# Editing a nanobody against a Zobellviridae head-closure protein

The binder covers a surface where flexible-looking loops, rich in glycine and acidic residues, run beside a short strand. The surface offers exposed backbone for hydrogen bonds, negative charges and a few hydrophobic side chains. It belongs to the head-closure protein of an unclassified Zobellviridae virus, and the sequence may represent just one domain.

Target sequence: MARESITTGATGGNKRRAATHYGRRVNDTEHLAKLHLKHGEEVLEVTFRYDTFPALGEDELILRIPQYAQVQSARLQVTVPFVGGDALKVGTGDSEGGNLSEVSLVTETDAPVADIGAIGAIIDGTGTLVGGNAIPDERQVYVTQDGTFTAGEATLTVIYRRYVDRADQFNDDL

Starting nanobody: EVQLVESGGGLVQAGGSLRLSCVASGIPFGNYFHAWYRQPPGNERDWVATILRSRIKYADSVKGRFTVSRDNAKNTLYLQMNSLEPEDTATYYCWDQANSIWGQGTLVTVSS

Structure prediction before any mutation:
């Protein structure tokens, strides 16, 4: 029920509206009140171009999935067709580049140029974190390509559910 | 085709210096996350330093001794390593985020 997300665009303070819900920086385990027993879905949304991929370590924009979050979906929606490359991938890692997982959200078989070369294409990611267990560590989201794109624009939307910072287990919240 | 090639490794005595280079072909360095990693013999790959646009960060173990720089006109990332210690012995790799490409590595051996 938390409505927080990391923002790269306009709008604030909303619940599960993916296109408009930016606003919360995702920090360490201390962001929630210690007696905050609620769980909610949060939405990360970023629009990027072929020449400005979301990257690890961004100063002003932090695409983060918090500690103990379970990723429920990761989606790309193509707004300008991608041209020149072979595929897009969406992964996770530390802000310094540790614990890299290149296809943890969207794999190259999810987003080949044959699919993302069409305007309005919708790609549902099948990466290892999507629908998986909650992860104990915070991760940043980043985008990579196979081949080199010379055109393209898409919006990435990641929906995740946070399990609050109980010390013992995630499944206590089910 | 996108490639990264590291060079400049070698044998050096403790207290010495080396400069590593990572040359990219097929990609521009300027706007993407690039990093130096190292893999000590028999161990996992460790992060050394990161450059994103103009921001540079260092692992605590190398801070003050190593300096990263980048020449975008030459598509080259540099790692200047000073005051080398035996614990710095490793194969050093560069990494490009946008294309998820690792170089082949260059071996640095620091003798006591």
């Amino acid at each position: 029920m938390a409505r927080e997300s990391i923002t790269t665009g306009a709008t604030g303070g909303n619940k599960r509206r993916a296109a408009t819900h930016y606003g919360r920086r995702v920090n360490d385990t201390e962001h929630l009140a210690k007696l905050h027993l609620k769980h909610g879905e949060e939405v990360l949304e970023v629009t990027f171009r072929y020449d400005t991929f979301p990257a690890l370590g961004e100063d002003e924009l932090i695409l983060r999935i918090p500690q103990y979050a379970q990723v429920q979906s990761a989606r790309l929606q193509v707004t300008v067709p991608f041209v020149g490359g072979d595929a897009l991938k969406v992964g996770t890692g530390d802000s310094e580049g540790g614990n890299l997982s290149e296809v943890s959200l969207v794999t190259e078989t999810d987003a080949p140029v044959a699919d993302i070369g069409a305007i309005g294409a919708i790609i549902d990611g099948t990466g290892t974190l999507v629908g998986g267990n909650a992860i104990p560590d915070e991760r940043q989201v980043y985008v990579t390509q196979d081949g080199t794109f010379t055109a393209g624009e898409a919006t990435l939307t990641v929906i995740y559910r946070r399990y609050v910072d109980r010390a013992d287990q995630f499944n206590d919240d089910l | 085709e996108v490639q990264l090639v590291e060079s400049g490794g070698g044998l050096v005595q403790a207290g010495g210096s080396l400069r590593l280079s990572c040359v990219a072909s097929g990609i521009p360095f300027g706007n993407y996350f690039h990093a130096w990693y190292r893999q000590p013999p028999g161990n996992e790959r460790d992060w050394v330093a990161t450059i994103l646009r103009s921001r540079i960060k260092y692992a605590d173990s190398v801070k003050g001794r190593f300096t990263v720089s980048r020449d975008n006109a030459k598509n080259t990332l540099y790692l200047q390593m000073n005051s080398l210690e035996p614990e710095d012995t490793a194969t050093y790799y560069c990494w490009d985020q946008a294309n998820s490409i690792w170089g082949q590595g260059t071996l640095v051996t620091v003798s006591s």

Every structure and outcome here is computed, so effects on binding are plausible estimates rather than measurements. Numbering runs sequentially along each chain and follows no antibody scheme. Edits always refer to the binder, and each candidate is compared with the parent sequence, the best design up to that point.

At the start, the binder's CDR1 sits by target D51 and L56, and its CDR2 faces target G57 and E58. CDR3 lies between the target's F53–L56 loop and Y142–Q145 strand, while framework residues Y37 and W47 hydrogen-bond to the backbone of target G97 and E96, respectively.

## Y32Q and K57Y

Problem: What happens when Y32Q removes a ring from CDR1 and K57Y adds one to CDR2?

Solution: The pair is predicted to destabilize the complex. In the parent sequence, binder Y32 rests against target D51 and hydrogen-bonds to its backbone, while binder K57 only grazes target E96. The candidate cannot be placed reliably, so its contacts are unknown and neither edit can be singled out.

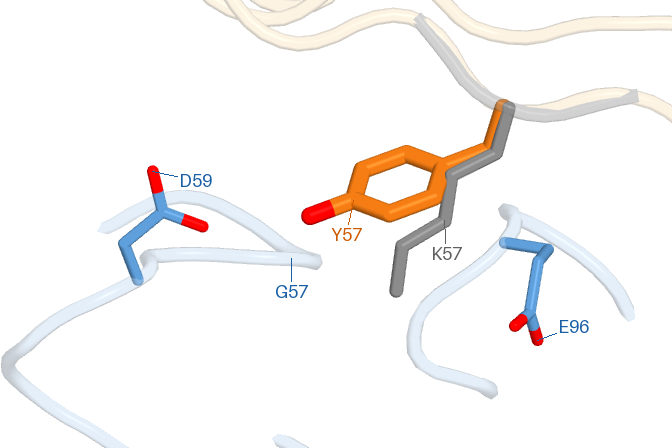
K57Y overlaid on the parent's pose near target G57, D59 and E96, with the old side chain gray, the new one orange and target residues blue. Each close-up shows one of several predicted models, with close polar atoms joined by dashes; a bond that most other predictions lack is treated as absent in the text.

## T50F and S100K

Problem: How does the binder fare with larger side chains from T50F in CDR2 and S100K in CDR3?

Solution: This combination is predicted to be severely damaging. Binder T50 has only a glancing contact with target E96, but binder S100 hydrogen-bonds to target E102 and lies against T144. Lysine might seem a natural partner for glutamate, yet no dependable pose emerges. Either larger side chain may lack room.

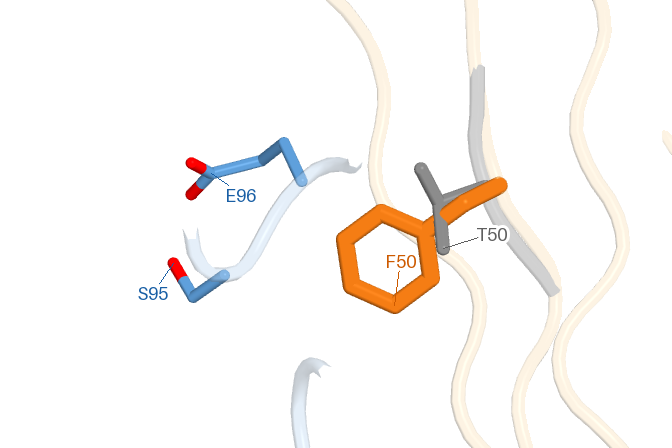
T50F overlaid on the parent's pose beside target S95 and E96.

## R53K and R55L

Problem: What follows from replacing two CDR2 arginines through R53K and R55L?

Solution: Destabilization of the complex is predicted. Binder R53 forms a salt bridge with target E58, and binder R55 donates a hydrogen bond to the backbone of target G57. Lysine keeps the charge with different geometry, and leucine's side chain can donate no such bond. These changes may matter, but the candidate's placement is too uncertain to tell.

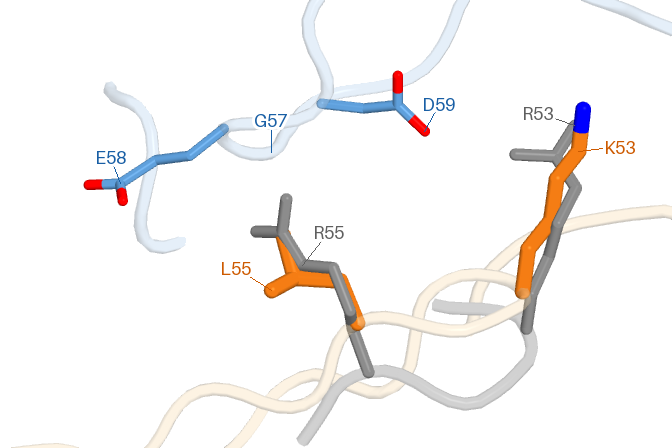
R53K and R55L with target G57, E58 and D59.

## L52A and N99G

Problem: What is the effect of trimming CDR2 with L52A and CDR3 with N99G?

Solution: The edits are predicted to be damaging. Binder L52 leans on target G57 and E58, and binder N99 hydrogen-bonds to target Q145. Alanine offers less surface, while glycine removes the amide and may loosen the loop. Without a trustworthy pose, both explanations remain inferences.

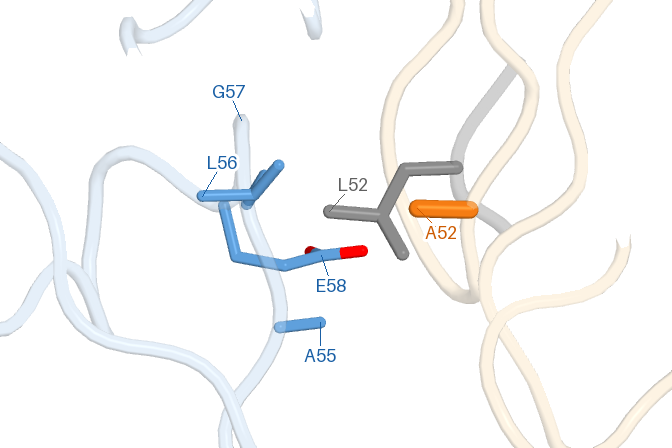
L52A beside target A55, L56, G57 and E58.

## K57Q and A98L

Problem: K57Q removes a charge from CDR2, and A98L enlarges a CDR3 residue. How does the complex respond?

Solution: The prediction is a less stable complex. Binder K57 contributes little direct contact, whereas binder A98 nestles against target F53 and shares a backbone hydrogen bond with target Q145. Leucine might crowd this close approach, although the unresolved pose and the accompanying edit leave that open.

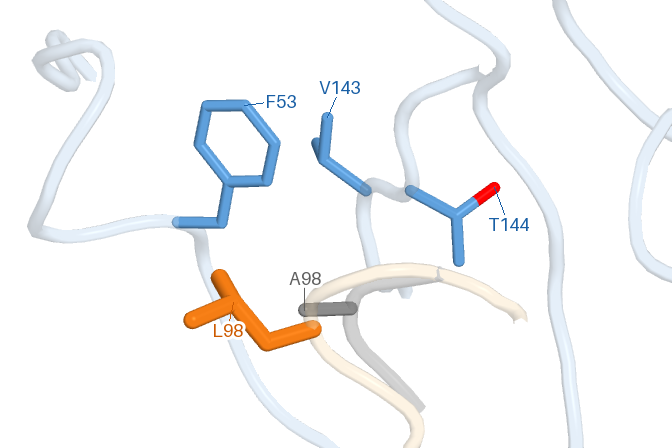
A98L among target F53, V143 and T144.

## T50R and L52A

Problem: What happens within CDR2 when T50R lengthens one side chain and L52A shortens another?

Solution: Together they are predicted to be tolerated, with little net change. Binder R50 reaches the backbone of target G57 and S95 with hydrogen bonds and lies along G57 and E96. Meanwhile, binder A52 merely brushes the loop that leucine covered, and binder R55 loses its bond to target G57. Gains and losses appear to cancel, and the parent sequence stays.

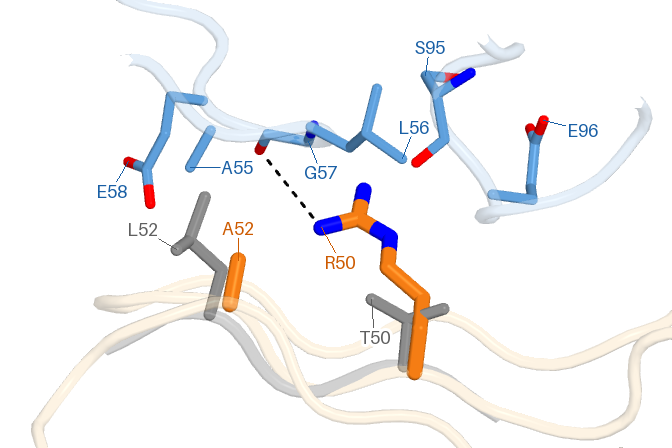
T50R and L52A with target A55 through E58, S95 and E96.

## Q97I and S100H

Problem: What do Q97I and S100H, both in CDR3, do to the complex?

Solution: They are predicted to destabilize it sharply. Binder Q97 hydrogen-bonds to the backbone of target P54, L56 and V143 and contacts A55 and Y142, tying loop to strand. Isoleucine cannot supply those side-chain bonds, and histidine may not reproduce the bond from binder S100 to target E102. No credible pose is found, and the two effects cannot be separated.

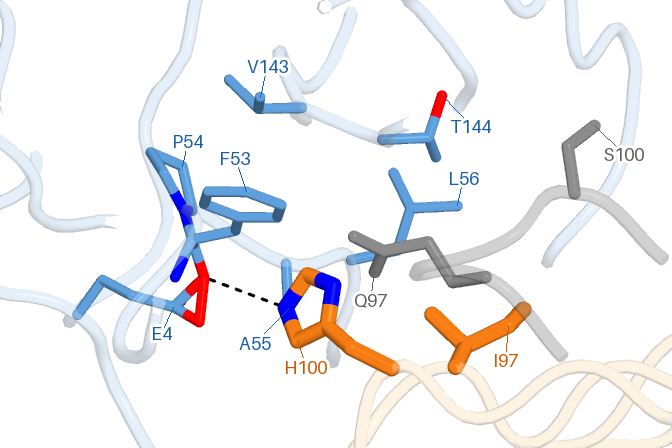
Q97I and S100H with target E4, F53 through L56, V143 and T144.

## R53L and R55K

Problem: How does CDR2 respond when R53L removes one positive charge and R55K keeps the other?

Solution: The pair is predicted to leave stability about unchanged. Binder L53 gives up the salt bridge to target E58, and binder K55 trades a bond to target G57 for a faint touch on E60. However, binder K57 now bonds to the backbone of target G57 and forms a salt bridge with D59, which may compensate. Neither arginine appears indispensable, but the parent sequence is retained.

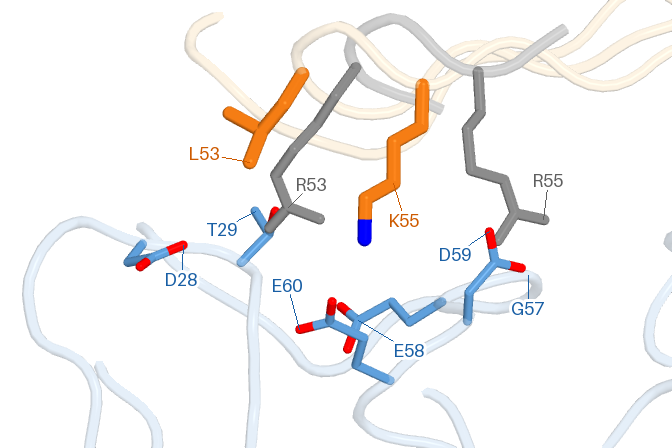
R53L and R55K with target D28, T29 and G57 through E60.

## Y32G and S54D

Problem: What results when Y32G removes a CDR1 side chain and S54D adds an acid to CDR2?

Solution: The edits are predicted to be advantageous, and both enter the parent sequence. Binder G32 loses tyrosine's contacts with target D51, and binder position 54 has no lasting target contact before or after. These contacts do not explain the gain. In the new parent, binder R55 and K57 form salt bridges with target D59, so an indirect adjustment of the loops is possible.

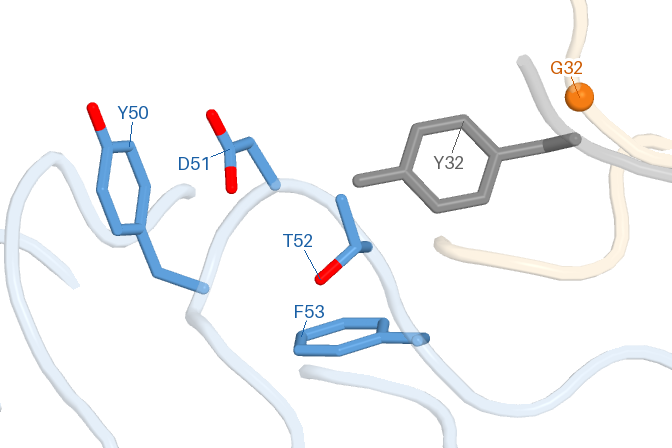
Y32G beside target Y50, D51, T52 and F53.

## G32Q and K57Y

Problem: On this parent sequence, what comes of G32Q in CDR1 with K57Y in CDR2?

Solution: Heavy damage to the complex is predicted. Binder G32 has no steady contact to lose, but tyrosine cannot keep the salt bridge between binder K57 and target D59. That loss is a possible contributor, though the candidate has no reliable placement to show it.

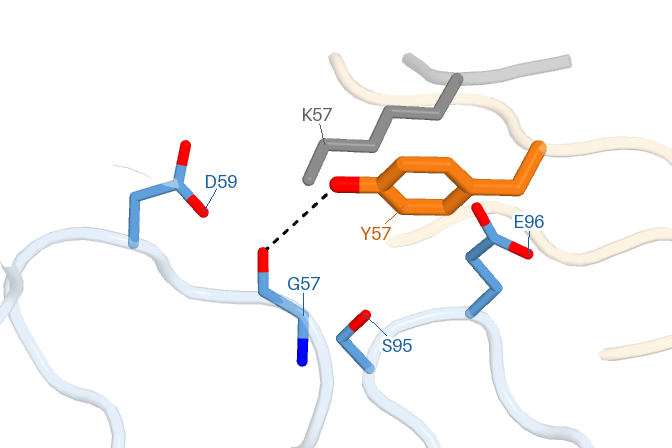
K57Y near target G57, D59, S95 and E96.

## K57Y and N99R

Problem: What if K57Y removes a positive charge from CDR2 while N99R adds one to CDR3?

Solution: The complex is predicted to be strongly destabilized. The edits replace binder K57, which pairs with target D59, and binder N99, which bonds to target Q145. The pose is too uncertain to reveal any substitute contacts.

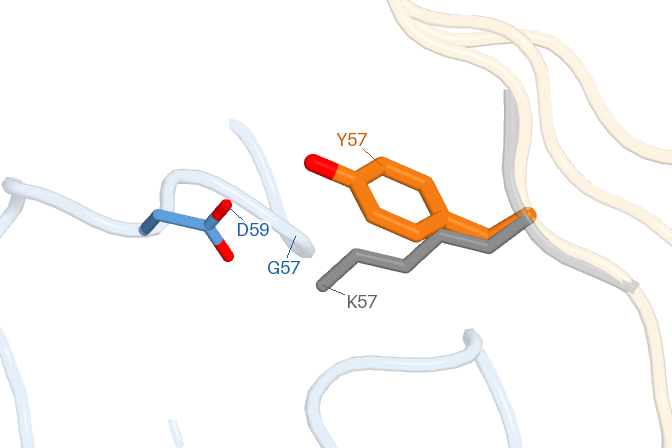
K57Y overlaid on the parent's pose beside target G57 and D59.

## R55Y and S100E

Problem: How do R55Y in CDR2 and S100E in CDR3 affect the design?

Solution: They are predicted to be very damaging. Binder R55 bonds to the backbone of target G57 and pairs with D59, while binder S100 bonds to target E102 and touches T144. Tyrosine lacks arginine's charge, and glutamate could repel target E102. Both ideas are chemically reasonable, but no firm pose supports them.

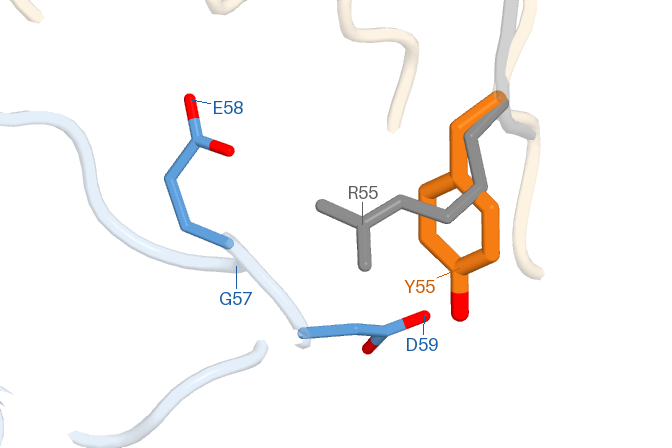
R55Y overlaid on the parent's pose near target G57, E58 and D59.

## R55K and N99T

Problem: R55K preserves a charge in CDR2, and N99T keeps a CDR3 position polar. What is the result?

Solution: A large loss of stability is predicted. Lysine may not reproduce binder R55's contacts with target G57 and D59, and threonine may fall short of target Q145, which binder N99 reaches. The candidate's position is unresolved. R55K is tolerated alongside R53L in the starting design, so N99T or the changed background could be responsible.

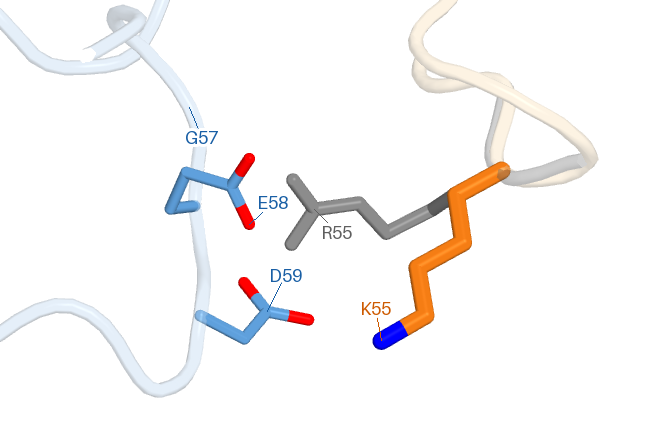
R55K overlaid on the parent's pose with target G57, E58 and D59.

## G32Q and F33G

Problem: What happens in CDR1 when G32Q adds a side chain and F33G removes its neighbor's?

Solution: This pair is predicted to stabilize the complex, and both edits are carried forward. Binder Q32 hydrogen-bonds to the backbone of target Y50 and F53 and settles against D51, T52 and F53. Binder G33 only skims target A55, whereas phenylalanine covered L56. Removing the ring may let glutamine approach, since both earlier Q32 candidates retain F33, though they also carry K57Y.

CDR2 changes too. Binder L52 shifts from target E58 toward A55, binder R53 loses its salt bridge to target E58, and binder R55 loses its bond to target G57.

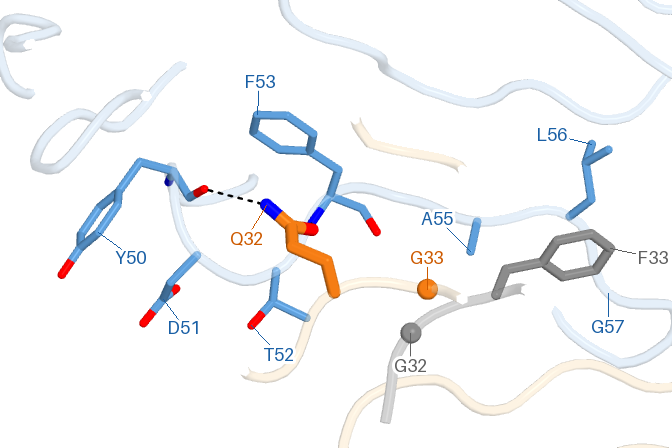
G32Q and F33G with target Y50 through F53 and A55 through G57.

## K57Y and N99R

Problem: With Q32 and G33 in the parent sequence, what do K57Y and N99R do?

Solution: They are predicted to be highly advantageous, and both are kept. Binder K57 now merely rests against target D59, so there is no salt bridge to sacrifice, and tyrosine spreads its ring across target G57, E58 and D59. Binder R99 bonds to target T148 in place of asparagine's bond to Q145. Binder T50 gains a bond to the backbone of target L56 and binder L52 regains target E58, while binder S100 fits less closely against target E102.

The same pair is strongly destabilizing in the prediction with G32 and F33, so its value depends on CDR1, perhaps through the way the binder sits.

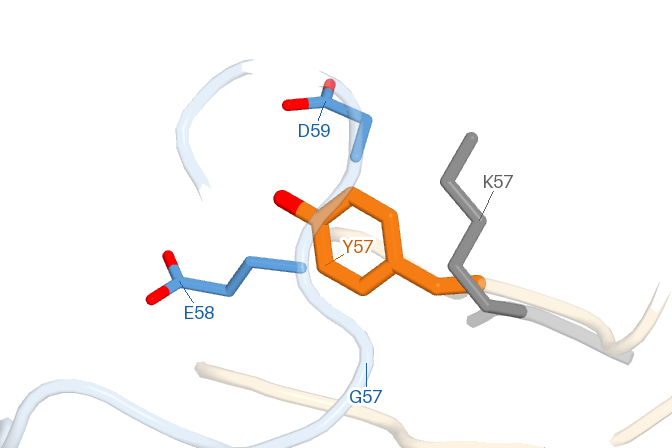
K57Y alongside target G57, E58 and D59.

## What the target wants

The best design carries Y32Q, F33G, S54D, K57Y and N99R. Its interface is modelled with confidence, and its complex is predicted to be far more stable than the starting one.

Final nanobody: EVQLVESGGGLVQAGGSLRLSCVASGIPFGNQGHAWYRQPPGNERDWVATILRDRIYYADSVKGRFTVSRDNAKNTLYLQMNSLEPEDTATYYCWDQARSIWGQGTLVTVSS

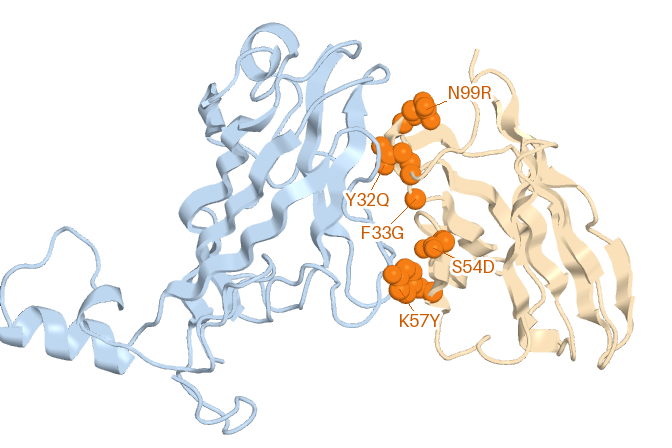
The whole final complex, with the target pale blue, the binder pale orange and side chains that differ from the start as orange spheres.

The predictions favor polar side chains that meet the target's exposed backbone. Binder Q97 links the target's P54–L56 loop to V143, and binder Q32, with glycine beside it, engages target Y50–F53. In that setting, they favor tyrosine at binder 57 over target G57–D59, together with arginine at binder 99 reaching target T148.

Hydrophobic contacts complete the modelled interface. Binder W95 covers target L56, L100 and Y142, binder L52 meets target T52, A55 and E58, and framework Y37 and W47 lie against target G97. Small residues remain at binder 98 and 100, where alanine fits against target F53 and serine bonds to target E102.

The predictions argue against enlarging those small residues or making binder 97 hydrophobic, although each such edit is tested only with a partner. Positive charge is not automatically useful on this acidic surface: binder R53 ends up near the like charge of target R49. Above all, the predictions favor choosing CDR2 and CDR3 side chains together with the CDR1 that accompanies them.